Interviewer: The target is an antitoxin, and the binder is an 86-residue miniprotein.
Target sequence: METYDIYFKEGTDFANKGFSLKDKAKAIRMAEDMLAERKGYVKDFVGGTISVMCKETKEEVWSKLIEEV
Starting binder: SKQERAEILDAIKNRVLEKNPNMTEDERDEFQYFFVTQMGSGGKAILMSSELSAFAEKLAKKPQFAYLVDDFIDVARSMGFDVGLN

Predicted complex (target, then binder):
């Protein structure tokens, strides 16, 4: 069973928010909503990336730069 | 520390989920999303009871999550926080 996490990265620094979802599309929509609304940890990682990764395959299935607005 | 704050928040979140085993997968996903987006800390190393009380108020205002408020307050209190609604 494949599960998906949302991660934040800025340069060599990381943080993860540490919850898993079974639904890839839902994980991507949540990550998009976090980015669009500047929710949660997005504000702390401006200049870095937000991504959705499959935990089992280690593939990054979605990624966006966190741009300053 | 930031790590201690994150561990405490994660423990509270998971305890609430444990007390509510009949939640659907969608409800669990949405609750966890709501929790982490409201309780996130970019630079904070300390977790304040006032933050947890503010989150309890936000839970109470969401019809889909209002039933979790008593469990959330109980869990937070069991971990030593002076949490309650106004």
């Amino acid at each position: 069973m494949e599960t998906y996490d949302i991660y934040f990265k800025e340069g060599t620094d990381f943080a993860n928010k540490g919850f898993s979802l079974k639904d890839k599309a839902k994980a991507i929509r949540m990550a998009e909503d976090m980015l669009a609304e500047r929710k949660g940890y997005v504000k702390d990682f401006v200049g870095g990336t937000i991504s959705v990764m499959c935990k089992e395959t280690k593939e990054e299935v979605w990624s966006k730069l966190i741009e300053e607005v | 520390s930031k790590q201690e704050r994150a561990e405490i928040l994660d423990a509270i979140k998971n305890r609430v989920l444990e007390k509510n085993p009949n939640m659907t997968e969608d409800e669990r996903d949405e609750f966890q999303y709501f929790f982490v987006t409201q309780m996130g800390s970019g630079g904070k190393a300390i977790l304040m009871s006032s933050e947890l009380s503010a989150f309890a108020e936000k839970l109470a205002k969401k019809p889909q999550f209002a039933y979790l408020v008593d469990d959330f307050i109980d869990v937070a209190r069991s971990m030593g926080f002076d949490v309650g609604l106004n």
Every structure and binding effect discussed here is a computational inference, not a laboratory observation. The first mutation is Asp29→Phe, in the binder's second helix. What does the aspartate do before the change?

Designer: It forms a salt bridge with the target's Lys26 and packs against Leu21 and Lys26. With phenylalanine there, the modelled interface deteriorates, so the starting design remains the running best. The model finds no dependable placement for the new ring. A likely reason is that phenylalanine has no charge with which to answer Lys26.

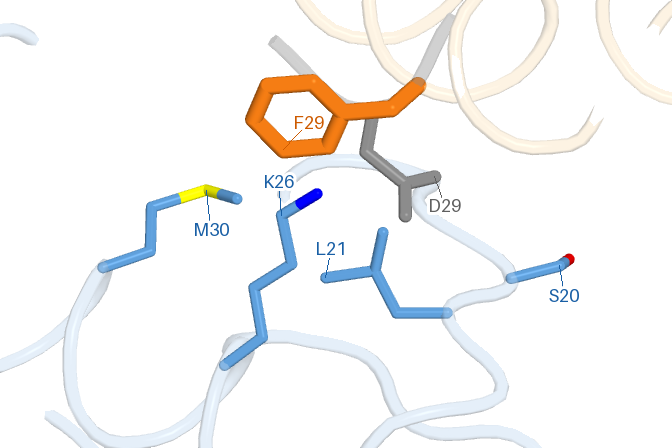
Asp29→Phe near target residues Ser20, Leu21, Lys26 and Met30, with the old side chain in gray, the new one in orange and the target in blue. Here and below, any dashes link polar atoms that lie close in one sampled model; the description keeps to bonds found in a majority of the models.

Interviewer: Next is Gly40→Thr, in the loop after that helix. What is the glycine touching?

Designer: Very little: it only grazes the target's Tyr41. The mutant scores below the running best, which stays in place. Threonine gets no reliable pose, so there are no new contacts to interpret. Perhaps the loop has little room for a side chain where glycine has none.

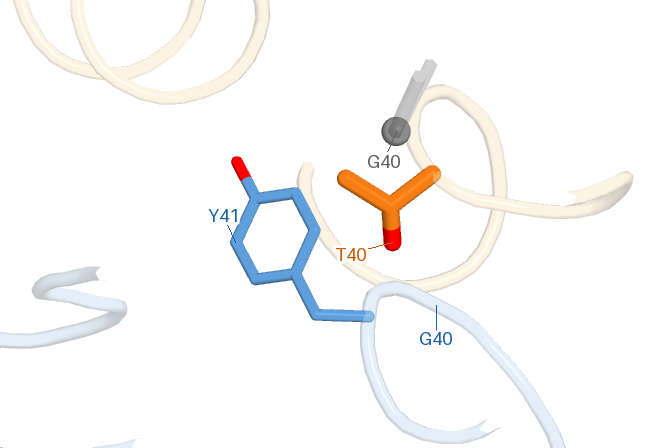
Gly40→Thr in the binder, beside the target's Gly40 and Tyr41.

Interviewer: Then Thr37→Val, back in helix 2. What is the threonine's role?

Designer: It packs against the target's Met34 and Lys39. Predicted binding is essentially unchanged by the mutation, and the running best is kept. Valine packs on the same two residues, while neighboring Val36 loses its contact with the target's Lys17. Valine is close to threonine in size, which probably explains why the swap matters so little.

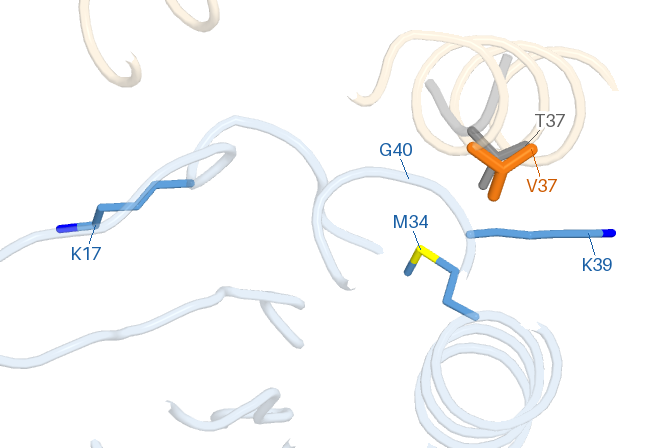
Thr37→Val, drawn with target residues Lys17, Met34, Lys39 and Gly40.

Interviewer: Gly40 comes up again, this time as Gly40→Ile. Does a greasy side chain find something to hold?

Designer: The starting point is the same glycine, lightly touching the target's Tyr41. Predicted affinity decreases, and the running best does not change. Isoleucine has no trustworthy position in the model. Since polar threonine and nonpolar isoleucine both score below glycine, added bulk is a more plausible problem than polarity.

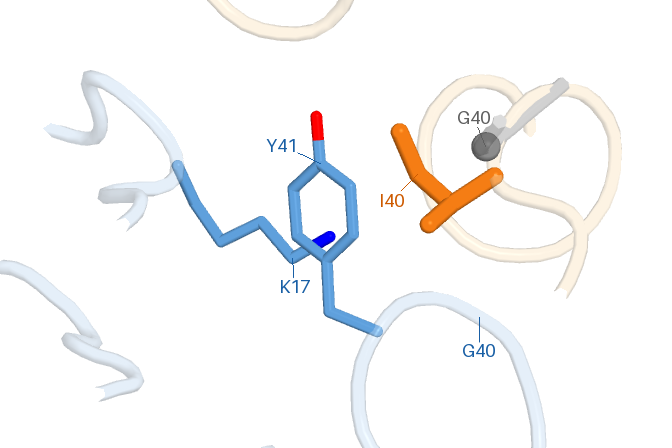
Gly40→Ile in the binder, with the target's Lys17, Gly40 and Tyr41.

Interviewer: One residue along is Ser41→Pro. What does the serine contribute?

Designer: Only slight contact with the target's Tyr41 and Asp44. The modelled interaction gets weaker with proline, so this mutant is not carried forward either. Proline's placement is uncertain. Its rigid ring restricts the backbone, which may suit this loop poorly, but the contacts alone don't settle the matter.

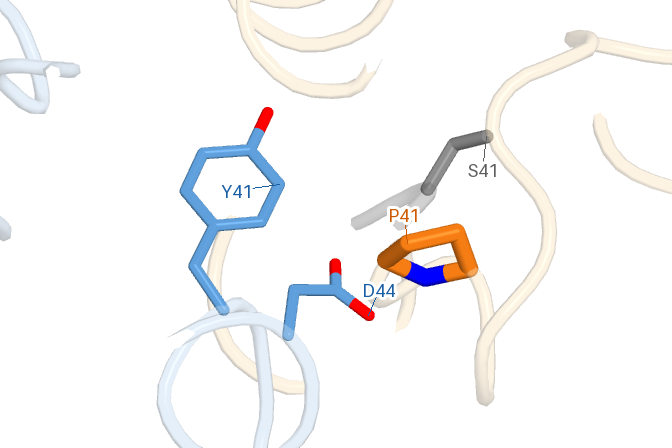
Ser41→Pro, shown with target residues Tyr41 and Asp44.

Interviewer: Asp29→Tyr returns to the helix 2 aspartate. Tyrosine is aromatic but carries a hydroxyl. What is at stake?

Designer: Again, the salt bridge to the target's Lys26 and the packing on Leu21 and Lys26. The mutant scores below the running best, which is still the starting design. No confident arrangement emerges for tyrosine. As with phenylalanine, the lost negative charge is the likeliest cost, and the hydroxyl does not appear to make up for it.

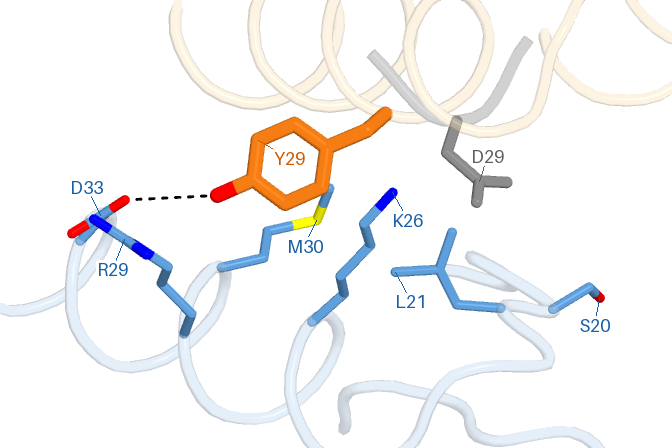
Asp29→Tyr, with target residues Ser20, Leu21, Lys26, Arg29, Met30 and Asp33.

Interviewer: Ala6→Tyr moves to helix 1. What does the alanine touch?

Designer: Nothing on the target with any consistency. With tyrosine, predicted binding is improved, and this mutant becomes the running best. Tyr6 packs against the target's Ala15, Tyr41, Asp44 and Phe45, and hydrogen-bonds to Asp44. Nearby, the binder's Leu9 gains packing on Tyr41. Tyr33 now hydrogen-bonds to Glu37 instead of Asp33, while Val36 and Thr37 lose contacts with Lys17 and Lys39. The likely gain is a large aromatic surface, with a polar group, where alanine offered almost nothing.

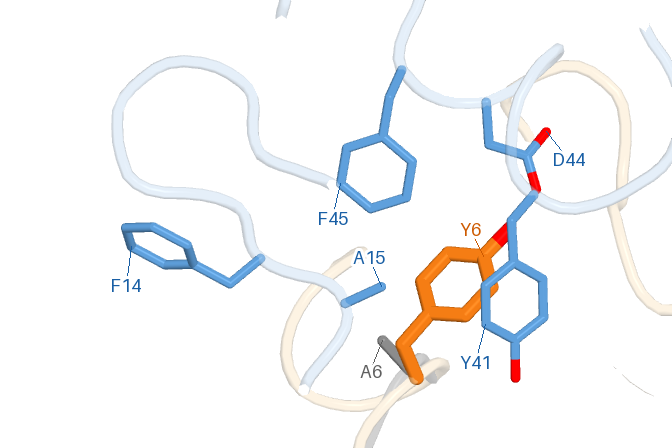
Ala6→Tyr, with the old binder laid onto the new pose and target residues Phe14, Ala15, Tyr41, Asp44 and Phe45 drawn.

Interviewer: With Tyr6 now in the running best, the mutation is Glu27→Gln in helix 2. Does that glutamate reach the target?

Designer: It has no steady contact there. Predicted binding holds level, so Glu27 stays. Glutamine makes no lasting contact either, although Tyr6 loses its packing on the target's Ala15. Removing a charge that faces no partner would be expected to matter little.

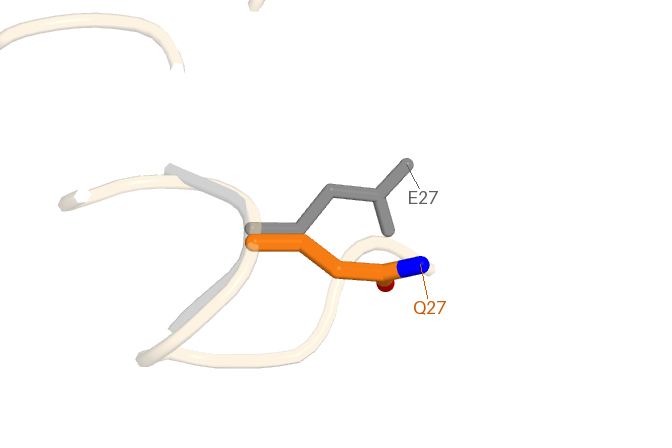
Glu27→Gln in helix 2 of the binder, where no target residue is close enough to be drawn.

Interviewer: Now Tyr33→Pro. What does this tyrosine hold?

Designer: It packs on the target's Phe19, Met30, Asp33 and Met34, and hydrogen-bonds to Glu37. The modelled interface deteriorates sharply, and the running best keeps its tyrosine. Proline retains packing only on Met30 and Met34. Elsewhere, Lys13 loses a hydrogen bond to the backbone of Gly18, and Asp29 loses its packing on Leu21. Proline gives up the aromatic ring and the hydroxyl, and it also tends to disrupt helices, so this mutation cannot separate those costs.

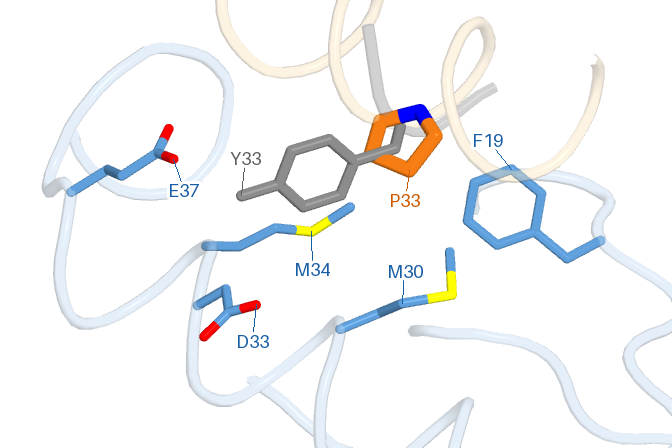
Tyr33→Pro, with target residues Phe19, Met30, Asp33, Met34 and Glu37.

Interviewer: Glu25→Asp keeps the charge but shortens the side chain. What is near it?

Designer: The target's Lys22, which the glutamate only brushes. The mutant scores level with the running best and is not adopted. Aspartate forms a salt bridge with Lys22 in the model, yet no predicted benefit follows. Both residues are acidic, so both suit a lysine neighbor, and the extra contact may simply be worth little.

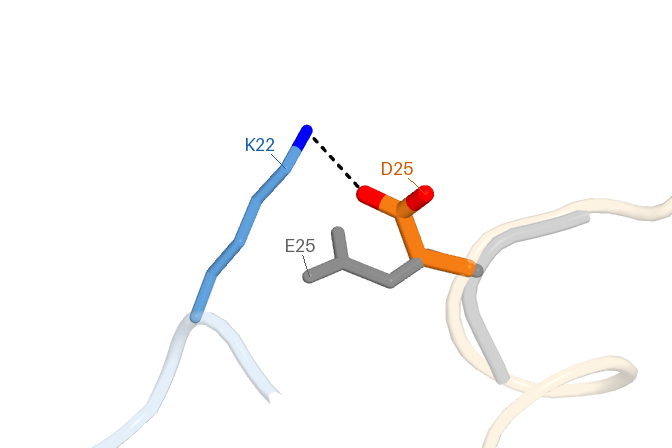
Glu25→Asp beside the target's Lys22.

Interviewer: Asp29→Tyr is back, now in a binder that has Tyr6. Are the aspartate's contacts the same as before?

Designer: Yes: a salt bridge with the target's Lys26, plus packing on Leu21 and Lys26. This time predicted affinity is about unchanged, and the running best retains Asp29. Tyr29 packs on Lys17, Phe19, Leu21 and Met30. Gln3 gains contacts with Phe14, Lys13 shifts its hydrogen bond from the backbone of Gly18 to that of Asn16, and Tyr33 loses its packing on Phe19 and its bond to Glu37. The new packing may roughly offset the lost charge pairing. The only sequence difference from the earlier test is Tyr6, so the cost of this swap appears to depend on it.

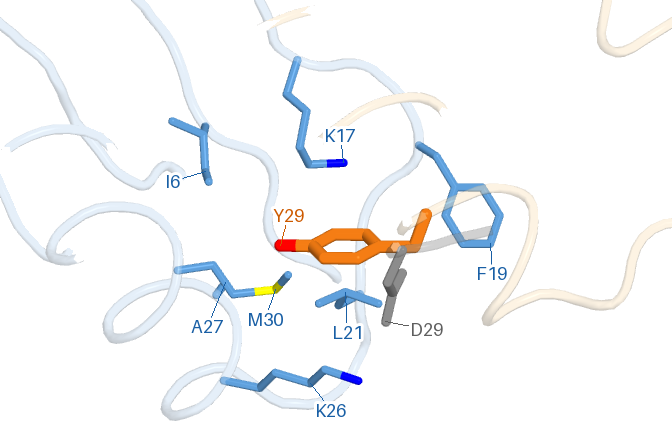
Asp29→Tyr in the binder with Tyr6, shown with target residues Ile6, Lys17, Phe19, Leu21, Lys26, Ala27 and Met30.

Interviewer: Tyr6→Glu tests helix 1 again. What would the binder be giving up?

Designer: Packing on the target's Ala15, Tyr41, Asp44 and Phe45, and the hydrogen bond to Asp44. The modelled interaction gets much weaker, so Tyr6 remains. Glutamate has no dependable pose. It lacks the aromatic ring and would bring a negative charge toward Asp44, two plausible reasons for the drop.

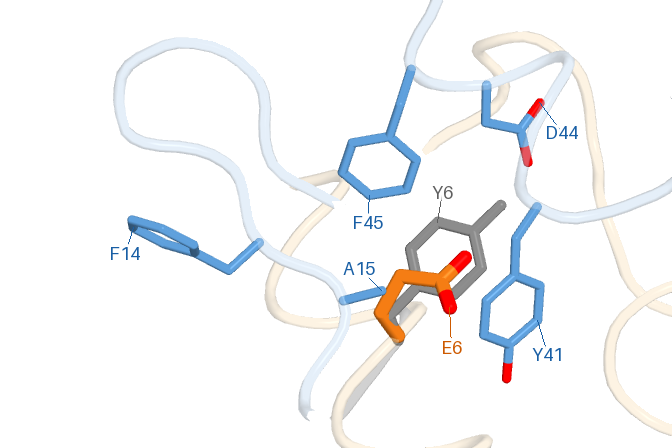
Tyr6→Glu, with the variant laid onto the earlier design's pose and target residues Phe14, Ala15, Tyr41, Asp44 and Phe45 drawn.

Interviewer: Asp26→Glu is another swap between acids. What does Asp26 do?

Designer: It makes a salt bridge with the target's Lys26. Predicted binding is much the same after the mutation, and the running best keeps the aspartate. The longer glutamate has only marginal contact with Lys26. Its negative charge is still there, though, which may be why the lost salt bridge costs so little.

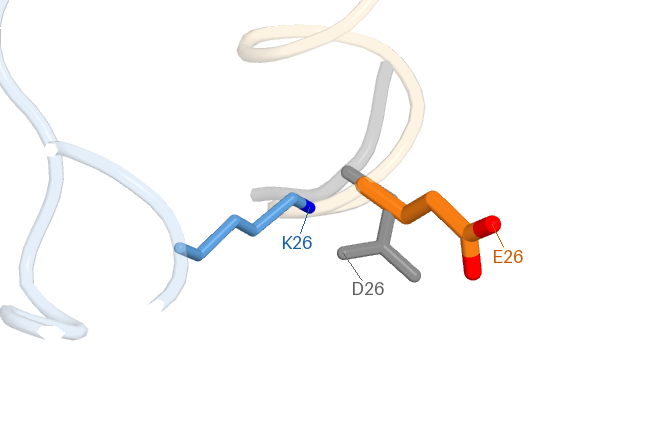
Asp26→Glu beside the target's Lys26.

Interviewer: Glu51→Val is in helix 3. Is that part of the interface?

Designer: Not directly: the glutamate has no steady target contact. Even so, the mutant scores above the running best and replaces it. Valine doesn't touch the target either. Met39 gains packing on the target's Tyr41, while the backbone of Ser41 loses a hydrogen bond to Asp44. Those mixed changes don't explain the improvement.

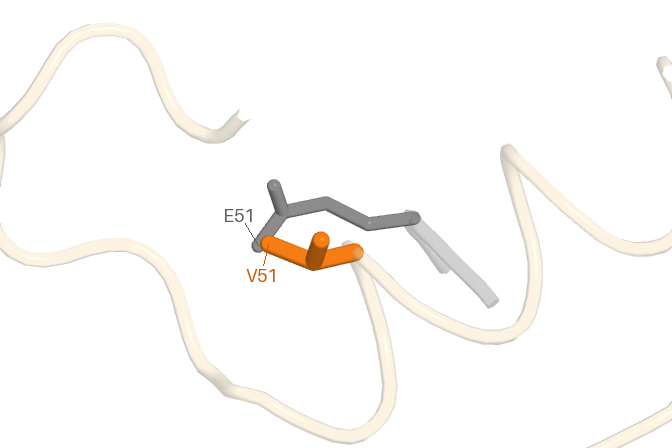
Glu51→Val in helix 3 of the binder, where no target residue is close enough to be drawn.

Interviewer: Its neighbor is next, Ser50→Asp, with Val51 in place. Does the serine reach the target?

Designer: No, it has no lasting contact. The modelled interface improves, and Asp50 joins Tyr6 and Val51 in the running best. Asp50 itself stays clear of the target. Farther off, Gln3 gains a hydrogen bond to the backbone of Phe14, and Asp10 packs on Asn16 and bonds to its backbone, while Lys13 loses its bond to the backbone of Gly18. How a mutation in helix 3 would cause those shifts is unclear from the contacts.

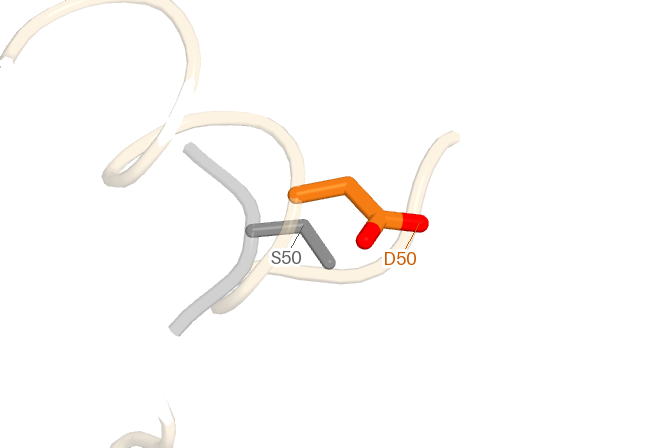
Ser50→Asp in helix 3 of the binder, where no target residue is close enough to be drawn.

Interviewer: Lys2→Glu reverses a charge near the start of helix 1. What does the lysine hold?

Designer: It forms a salt bridge with the target's Glu10, packs on Asp13, Asp44 and Phe45, and hydrogen-bonds to the backbone of Asp44. Predicted binding is reduced, so Lys2 stays. Glu2 sits near Glu10 with the same charge, and repulsion there is the likely problem. Gln3 and Asp10 lose their hydrogen bonds to the backbones of Phe14 and Asn16. Tyr6 trades packing on Ala15 for Asn16, and small gains by Tyr33 and Val36 evidently don't compensate.

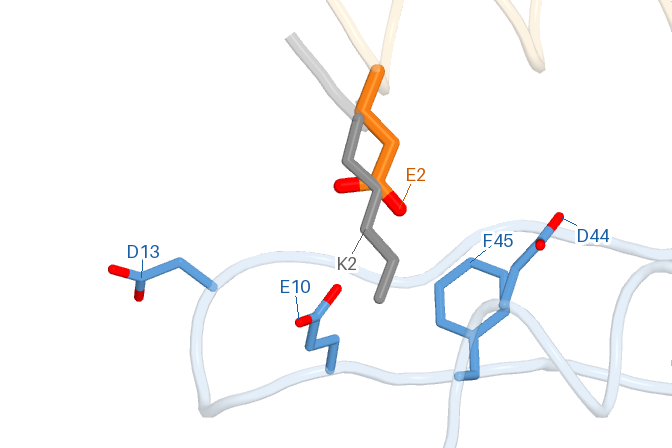
Lys2→Glu, with target residues Glu10, Asp13, Asp44 and Phe45.

Interviewer: Which design is the overall best?

Designer: The one carrying Ala6→Tyr + Ser50→Asp + Glu51→Val. It scores far above the starting design in the predictions, and its modelled interface is confident.
Final binder: SKQERYEILDAIKNRVLEKNPNMTEDERDEFQYFFVTQMGSGGKAILMSDVLSAFAEKLAKKPQFAYLVDDFIDVARSMGFDVGLN

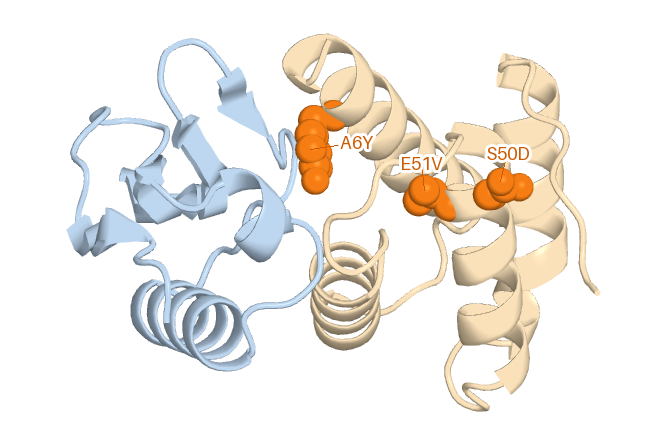
The whole final complex, with the target in pale blue, the binder in pale orange and the side chains that differ from the start as orange spheres.

Interviewer: So what does this target want from a binder?

Designer: The predictions favor two helices that carry complementary chemistry. In helix 1, position 2 favors a positive side chain facing the target's Glu10 and Asp13. Position 6 favors tyrosine, which packs among Ala15, Tyr41, Asp44 and Phe45; alanine scores lower there, and glutamate far lower.

In helix 2, acids at 25, 26 and 29 suit the target's Lys22 and Lys26. Aspartate and glutamate score alike at 25 and 26. At 29, aspartate is the safer choice: aromatics score lower without Tyr6, and tyrosine only draws level with it. Tyr33 supplies packing and hydrogen bonding, and proline is best avoided there. Position 37 accepts threonine or valine.

In the loop, the predictions favor keeping Gly40 and Ser41, since added bulk at 40 and proline at 41 both score lower. Asp50 and Val51 are worth keeping too, but as predicted gains without a clear contact-based cause, not as a general rule about helix 3.